# Side-chain substitutions in a nanobody designed against a Sphingobacterium DUF4890 protein

The target was a DUF4890 domain-containing protein from an unclassified Sphingobacterium.

Target sequence: MKKLLSIAFAAALTVGVASAQETKPAERDYFIAKNVTESIVKSLTEKLALTKPQQDSIAKHVLISAKQETDILEAQGVAIKTKREQQEANLKARTAKVKTFLTKEQLDKWAKISKEEEEEEN

Starting nanobody, numbered sequentially along the chain: QVQLQESGGGLVQPGGSLRLSCAASGSTSSILFMGWYRQVPGKERELVATISTSGNTYFADSARGRFTISRGNAKNTVYLQMNNLKPEDTAVYYCWSLNSKGYFTETWGQGTQVTVSS

The two are predicted to dock like this:
């Protein structure tokens, strides 16, 4: 959570801010998205015995979704409720796309695993 | 919900070292990344370093080469080792986590002051 540092402190801040460093959110965002993608694909591979072609196809779409997640999280001036709705839509779209690459057997297995995980959370 | 507790801040001379610790509790299985941001009054928080659950690290340019980030044995504790400290490193350091139960959420610690001064 960012602090508003009103800061209005004034003179020194004015000078420092004007000459401050360049922020690199895109590089960090890509690092995050890439690592999340690798983690998700590894997890699905272990759970569902994905083939290499399935892994590659899923990785492409998960990476897009993970980058979208960072954009939503970082958006300024967006109400928390709206961010939640955008995140839910993104997750739903990602899940639907991932399922298109799976066999019926893998889909059934994933459904059972997901139900078990929900029950453990309770 | 994830909770984060920092420790290890303080006053140190230029060229000195400090080690910050951050312990996570609560829904720790949801943590994807832990890391450190810092904030100088009047400026926005800036990334210092982050580490994934797999141990992959990323550092801001200002920290690269001087700082290291690591996880404890249980992976719920993260350490920031800060060496060759400079006055420009003076800031409030916040532990941060990126979490997921389907989508991303963030957790922030309360912050610990690091002051580098003669």
């Amino acid at each position: 959570m960012k602090k508003l540092l009103s800061i209005a402190f004034a003179a020194a801040l004015t000078v420092g801010v004007a000459s401050a460093q360049e922020t690199k959110p895109a590089e960090r965002d890509y690092f995050i998205a890439k690592n999340v993608t690798e983690s998700i694909v590894k997890s699905l591979t272990e759970k569902l015995a994905l083939t290499k072609p399935q892994q590659d196809s899923i990785a492409k779409h998960v990476l897009i979704s993970a980058k979208q997640e960072t954009d939503i999280l970082e958006a300024q001036g967006v109400a928390i409720k709206t961010k939640r709705e955008q995140q839910e839509a993104n997750l739903k779209a990602r899940t639907a796309k991932v399922k298109t690459f799976l066999t019926k057997e893998q889909l059934d297995k994933w459904a059972k695993i997901s139900k078990e995980e929900e029950e453990e959370e309770n | 919900q994830v909770q984060l507790q920092e420790s290890g801040g303080g006053l140190v001379q230029p060229g000195g070292s400090l080690r910050l610790s951050c312990a996570a509790s609560g829904s720790t299985s949801s943590i994807l990344f832990m890391g450190w941001y810092r904030q100088v009054p009047g400026k926005e928080r800036e990334l210092v370093a982050t580490i994934s659950t797999s141990g992959n690290t990323y550092f801001a340019d200002s920290a690269r080469g001087r700082f290291t980030i690591s996880r404890g044995n249980a992976k719920n504790t993260v350490y920031l080792q800060m060496n060759n400290l400079k006055p420009e490193d003076t800031a409030v350091y916040y532990c941060w986590s990126l979490n997921s139960k389907g989508y991303f959420t963030e957790t922030w610690g309360q912050g610990t002051q690091v002051t580098v001064s003669s």

All structures and outcomes were computational predictions, and none was confirmed by experiment.

## 1. Positions 56 and 102

Serine in place of Asn56 (CDR2) and asparagine in place of Gly102 (CDR3) were computed to be strongly negative for binding. Ser56 kept the packing against target Phe31 and the hydrogen bond to target Asn35, but no longer packed against the latter. Position 102 remained marginal to the interface, and the binder shifted. Neither substitution could be blamed individually.

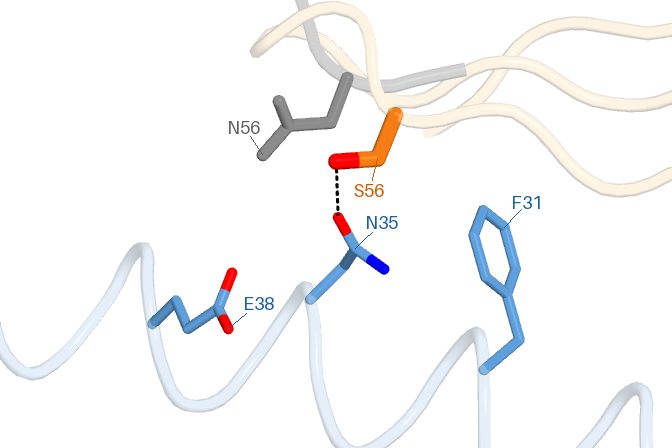
Serine in place of Asn56 near target Phe31, Asn35 and Glu38, with the old side chain gray, the new one orange and target residues blue. Each close-up shows one of several predicted models, with close polar atoms joined by dashes; a bond that most other predictions lack is treated as absent in the text.

## 2. Position 58

With histidine in place of Tyr58 in CDR2, the binder was expected to bind less tightly. Tyrosine had lain against target Glu27, Arg28 and Phe31, whereas histidine retained only Phe31, in a different binding orientation. The smaller ring was probably unable to span the same surface.

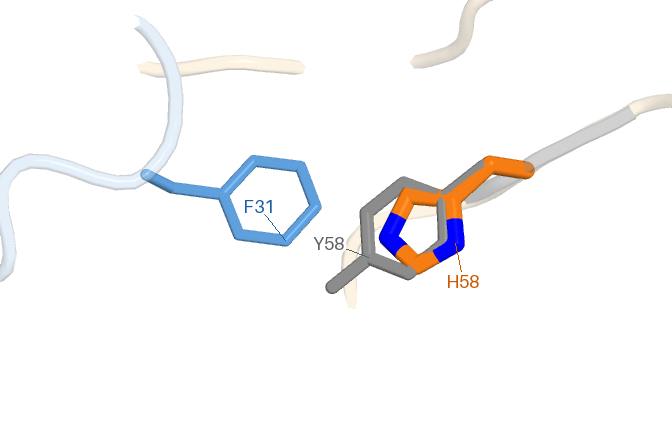
Histidine in place of Tyr58 near target Phe31, with the old binder superposed on the new pose.

## 3. Position 103

Predicted binding deteriorated sharply with glutamate in place of Tyr103 in CDR3. The tyrosine had packed against target Arg84 and Gln87, and the variant could not be placed reliably. Glutamate offered less nonpolar surface and may have been repelled by nearby target Glu69 and Glu88.

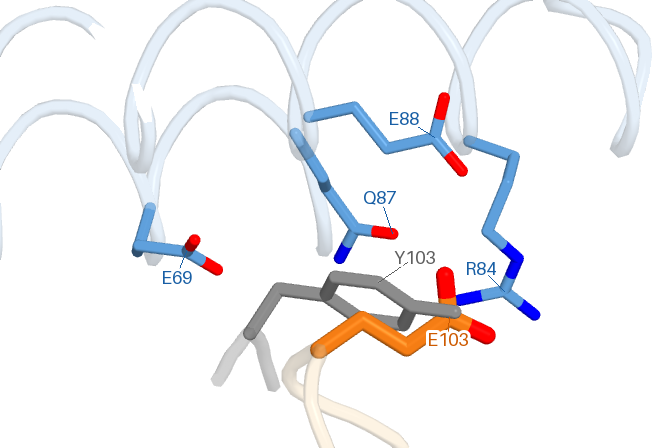
Glutamate in place of Tyr103, superposed on the parent pose near target Glu69, Arg84, Gln87 and Glu88.

## 4. Positions 52 and 98

Threonine in place of Ser52 (CDR2) and valine in place of Leu98 (CDR3) were computed to be highly unfavorable. Ser52 had rested against target Asn35, while Leu98 only grazed target Ile32 and Leu73. No reliable complex emerged, and these modest contacts did not explain so large a loss.

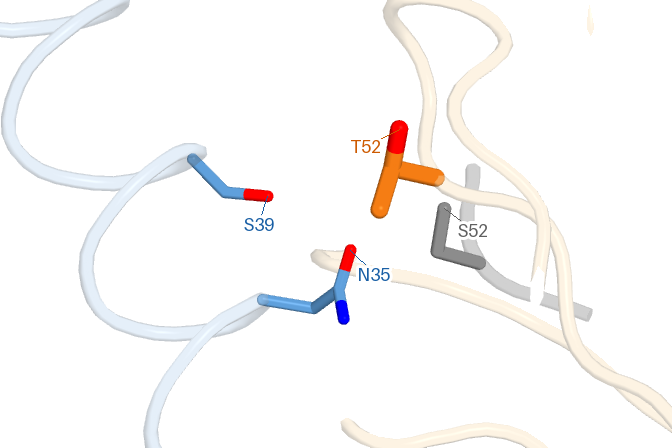
Threonine in place of Ser52 near target Asn35 and Ser39.

## 5. Position 105

With glutamate in place of Thr105 in CDR3, the binder was expected to bind about as tightly as the parent sequence, which was retained. Threonine had made no consistent contact, while glutamate formed a salt bridge with target Arg84. Exposed ion pairs often gain little over hydration of the separate charges, which may have applied here.

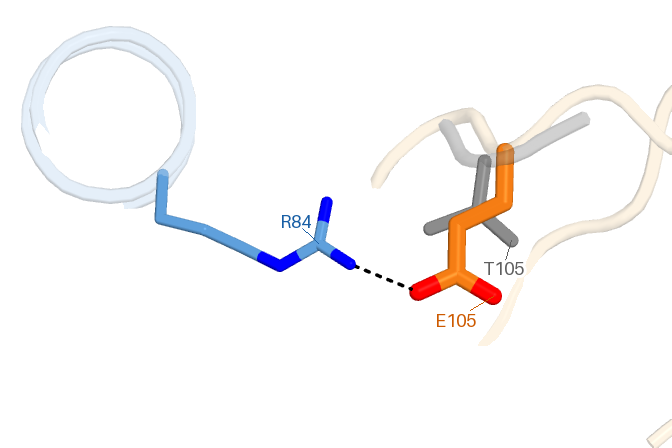
Glutamate in place of Thr105 near target Arg84.

## 6. Position 58

Modelled binding weakened with lysine in place of Tyr58. Like histidine, lysine kept target Phe31 but lost Glu27 and Arg28. The binder shifted, separating its Leu47 from target Arg28 and its Thr50 from target Phe31. The broad tyrosine ring thus appeared to help seat neighboring residues as well.

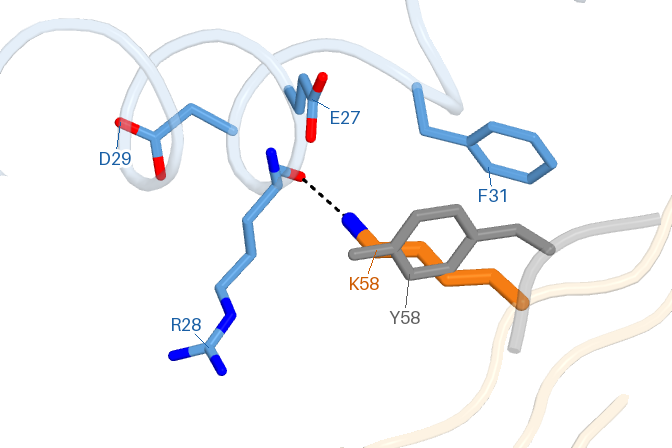
Lysine in place of Tyr58 near target Glu27, Arg28, Asp29 and Phe31.

## 7. Positions 104 and 106

Arginine in place of Phe104 and leucine in place of Glu106, both in CDR3, were computed to be severely detrimental. Phe104 had packed against target Val36 and Glu69, with backbone hydrogen bonds to Glu69 and Gln87, and Glu106 had lain against target Leu73. The variant found no dependable orientation. Burying a charge beside target Val36 was a plausible cause, though it was not tested alone.

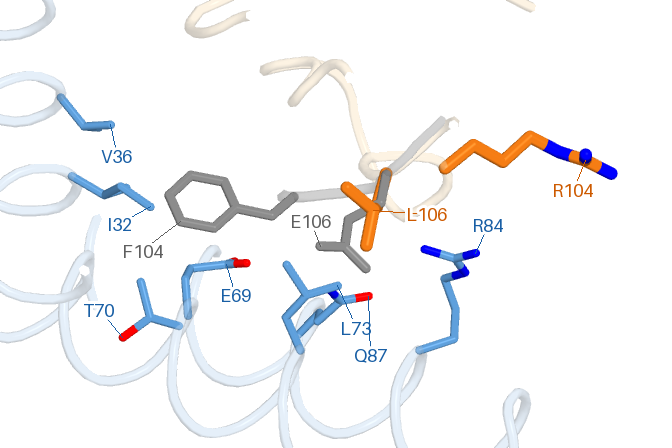
Arginine in place of Phe104 and leucine in place of Glu106, superposed on the parent pose near target Val36, Glu69, Leu73 and Gln87.

## 8. Position 30

With asparagine in place of Ser30 in CDR1, the binder was expected to bind about as tightly as before. Neither residue made lasting contact with the target, consistent with a position outside the interface. The substitution was not kept.

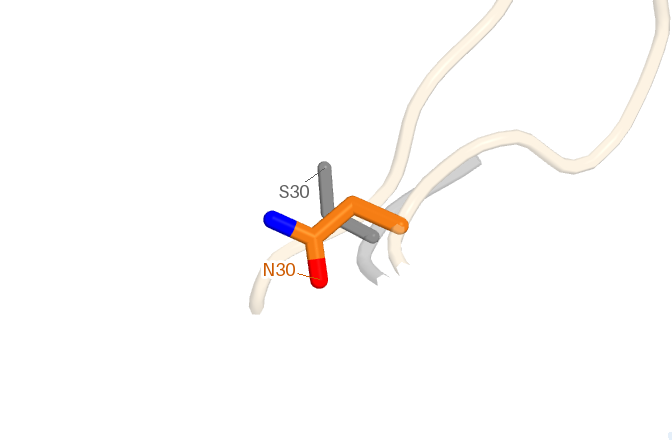
Asparagine in place of Ser30, with no target residue close enough to be drawn.

## 9. Positions 100 and 104

Predicted binding improved greatly with leucine in place of both Ser100 and Phe104 in CDR3. Ser100 had lacked a stable contact, whereas Leu100 packed against target Ile40. Leu104 preserved the packing and backbone hydrogen bonds of phenylalanine and also reached target Leu73, which binder Glu106 ceased to cover. Binder Leu32 gained contact with target Ser39, and the backbone of binder Gly102 hydrogen-bonded to target Arg94.

A closer fit to the target's aliphatic side chains probably contributed, although the two leucines could not be credited separately. This variant became the parent sequence.

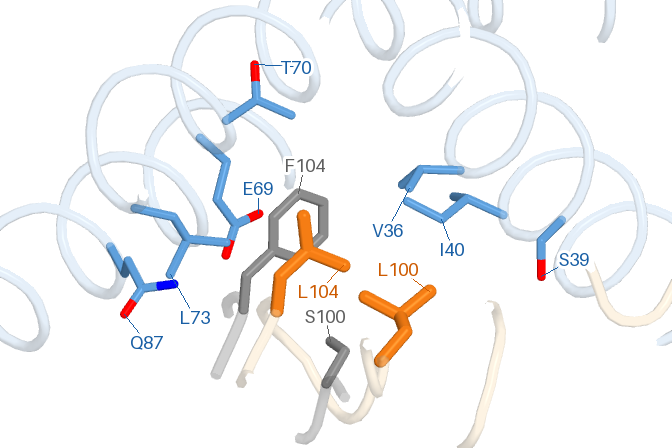
Leucine in place of Ser100 and Phe104 near target Val36, Ile40, Glu69, Leu73 and Gln87.

## 10. Position 103

Isoleucine in place of Tyr103 was computed to be positive for binding. In the parent sequence, tyrosine lay against target Arg84, Gln87 and Glu88. Isoleucine kept Gln87 and reached target Leu91, while binder Lys101 lost its packing against target Glu121. Together with the glutamate result, this suggested that the site favored a nonpolar side chain without needing a ring. Ile103 was carried forward.

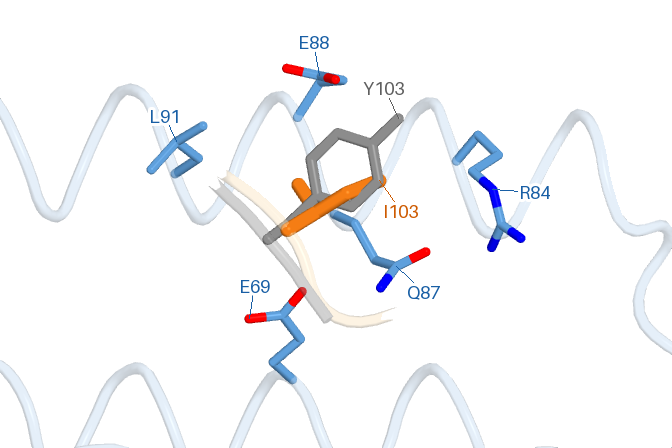
Isoleucine in place of Tyr103 near target Arg84, Gln87, Glu88 and Leu91.

## 11. Positions 56 and 100

With methionine in place of Asn56 and phenylalanine in place of Leu100, the binder was expected to bind much less tightly. Met56 still met target Phe31 but lost the hydrogen bond to Asn35. Phe100 contacted target Val36 as well as Ile40, and binder Leu98 gained target Ile32, yet binder Leu32 and Thr50 lost target Ser39 and Phe31, respectively. The missing hydrogen bond, the bulkier ring or both may have been responsible.

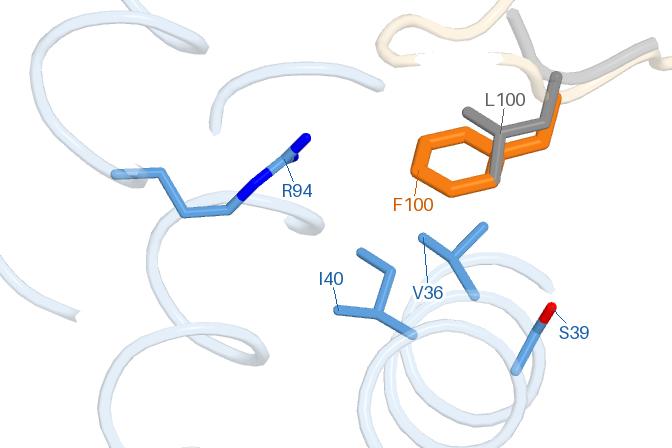
Phenylalanine in place of Leu100 near target Val36, Ser39, Ile40 and Arg94.

## 12. Positions 101 and 104

Modelled binding fell steeply with tyrosine in place of Lys101 and alanine in place of Leu104, both in CDR3. No reliable complex was obtained. Tyrosine could not reproduce the lysine's salt bridge with target Glu121, and alanine was probably too short to fill the space among target Val36, Glu69 and Leu73. Either loss could have mattered.

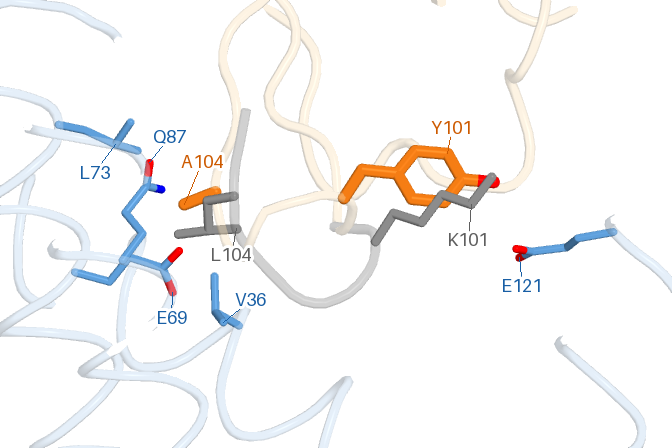
Tyrosine in place of Lys101 and alanine in place of Leu104, superposed on the parent pose near target Val36, Glu69, Leu73 and Glu121.

## 13. Position 57

Alanine in place of Thr57 in CDR2 was computed to be essentially neutral. Both residues only brushed target Phe31, so the threonine side chain apparently contributed little. The parent sequence was retained.

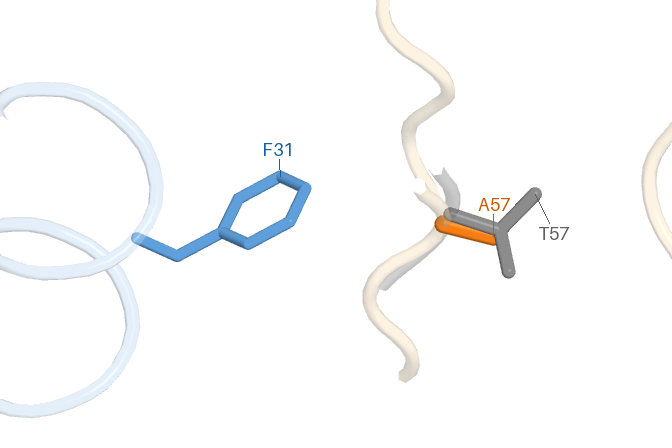
Alanine in place of Thr57 near target Phe31.

## 14. Positions 58 and 98

With arginine in place of Tyr58 and aspartate in place of Leu98, the binder was expected to bind far less tightly. Its position on the target became uncertain. The pair removed the ring that covered target Glu27, Arg28 and Phe31 and introduced a charge where leucine had lightly touched the nonpolar target Ile32 and Leu73. Both changes could have been costly.

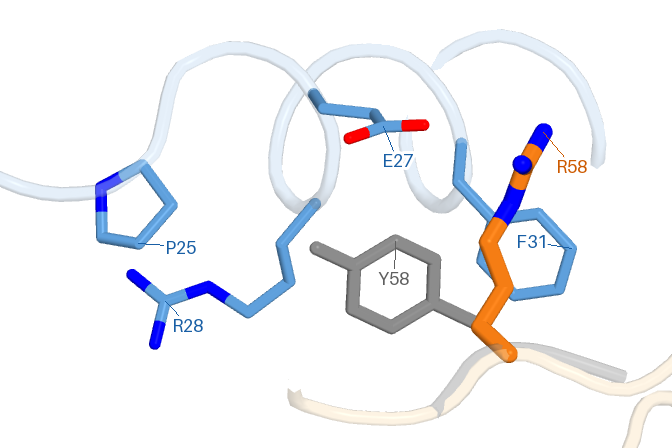
Arginine in place of Tyr58, superposed on the parent pose near target Pro25, Glu27, Arg28 and Phe31.

## 15. Positions 32 and 104

Predicted binding deteriorated markedly with tyrosine in place of Leu32 (CDR1) and isoleucine in place of Leu104. Leu32 had packed against target Val36 and Ser39, and Leu104 also bordered Val36. The variant could not be positioned with confidence. Tyrosine may have crowded this patch, or isoleucine, which branches next to the backbone, may have disturbed the hydrogen bonds to target Glu69 and Gln87.

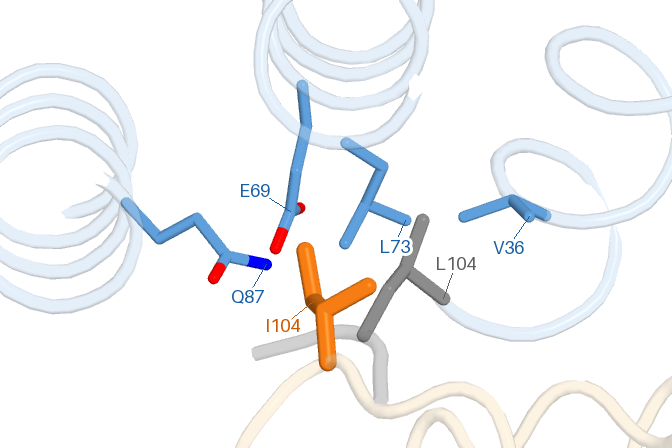
Isoleucine in place of Leu104, superposed on the parent pose near target Val36, Glu69, Leu73 and Gln87.

## 16. Position 52

Valine in place of Ser52 was computed to favor binding. Serine made only slight contact with target Asn35 in the parent sequence, whereas valine packed against both Asn35 and Phe31. Binder Phe33 gained contact with target Val36, although framework Asp61 came close to the similarly charged target Glu27.

The added nonpolar packing probably accounted for the gain. Threonine has nearly the same shape, so the loss in trial 4 may have reflected its hydroxyl group or the accompanying Val98. Val52 was carried forward.

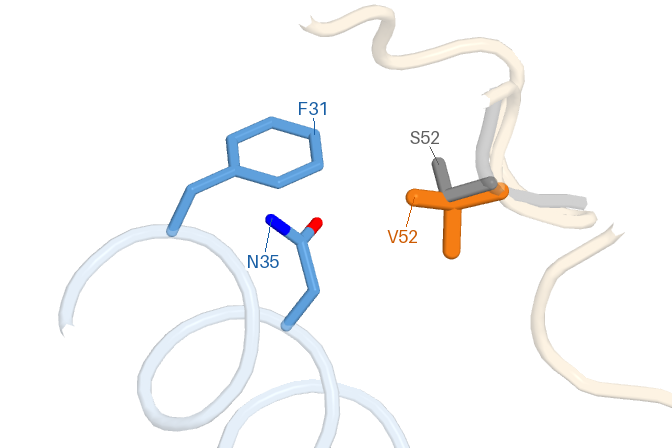
Valine in place of Ser52 near target Phe31 and Asn35.

## 17. Position 58

With arginine alone in place of Tyr58, the binder was expected to bind much less tightly. Arginine lost all of the tyrosine's packing and only skimmed target Asn35. The binder shifted, parting its Leu47 from target Arg28 and its Asp61 from target Glu27. Relief of that charge repulsion evidently did not compensate for the missing ring.

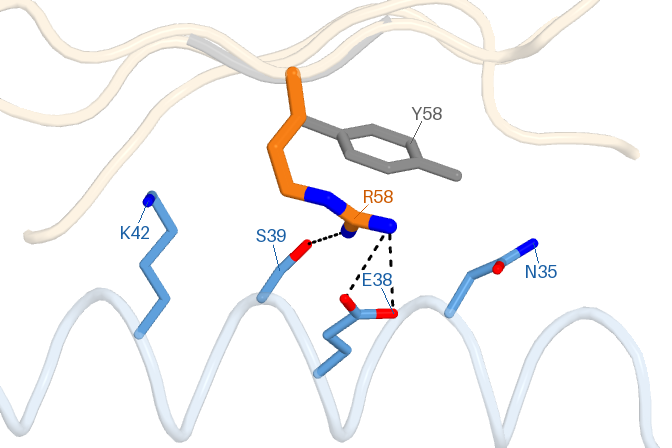
Arginine in place of Tyr58 near target Asn35, Glu38, Ser39 and Lys42, with the old binder superposed on the new pose.

## The resulting design and the target's preferences

The best design carried Val52, Leu100, Ile103 and Leu104. Its interface was modelled with confidence, and it was predicted to bind far better than the starting nanobody.

Final sequence: QVQLQESGGGLVQPGGSLRLSCAASGSTSSILFMGWYRQVPGKERELVATIVTSGNTYFADSARGRFTISRGNAKNTVYLQMNNLKPEDTAVYYCWSLNLKGILTETWGQGTQVTVSS

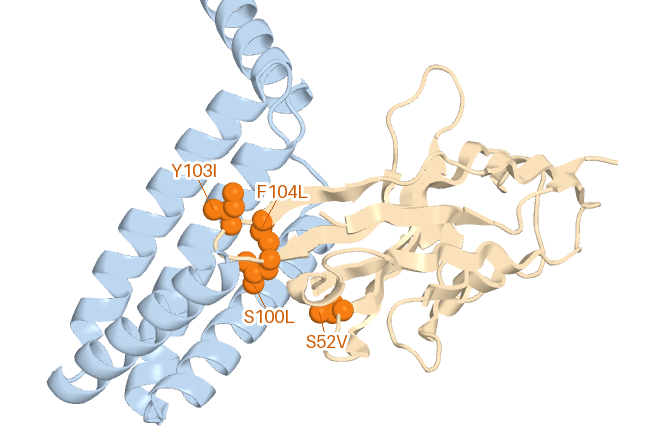
The final complex, with the target pale blue, the binder pale orange and side chains differing from the start as orange spheres.

The predictions favored close packing along the target helix bearing Glu27, Arg28, Phe31, Asn35, Val36 and Ile40. On the binder, this meant a broad tyrosine ring at 58, a small nonpolar valine at 52 and a hydrogen-bonding asparagine at 56, supported by Leu32, Phe33, Leu47 and Thr50. In CDR3, they favored aliphatic side chains: Leu100 against target Ile40, Ile103 against target Gln87, Glu88 and Leu91, and Leu104 among target Val36, Glu69 and Leu73. Backbone hydrogen bonds from binder positions 102 and 104, and the salt bridge between binder Lys101 and target Glu121, completed the interface.

The predictions most clearly disfavored histidine, lysine or arginine at binder position 58 and glutamate at 103. Arginine, alanine or isoleucine at 104, tyrosine at 32 or 101, phenylalanine at 100, asparagine at 102 and the replacements of Asn56 and Leu98 also fared poorly, but only as members of pairs. The substitutions at 30, 57 and 105 offered no predicted advantage, even where one added a salt bridge.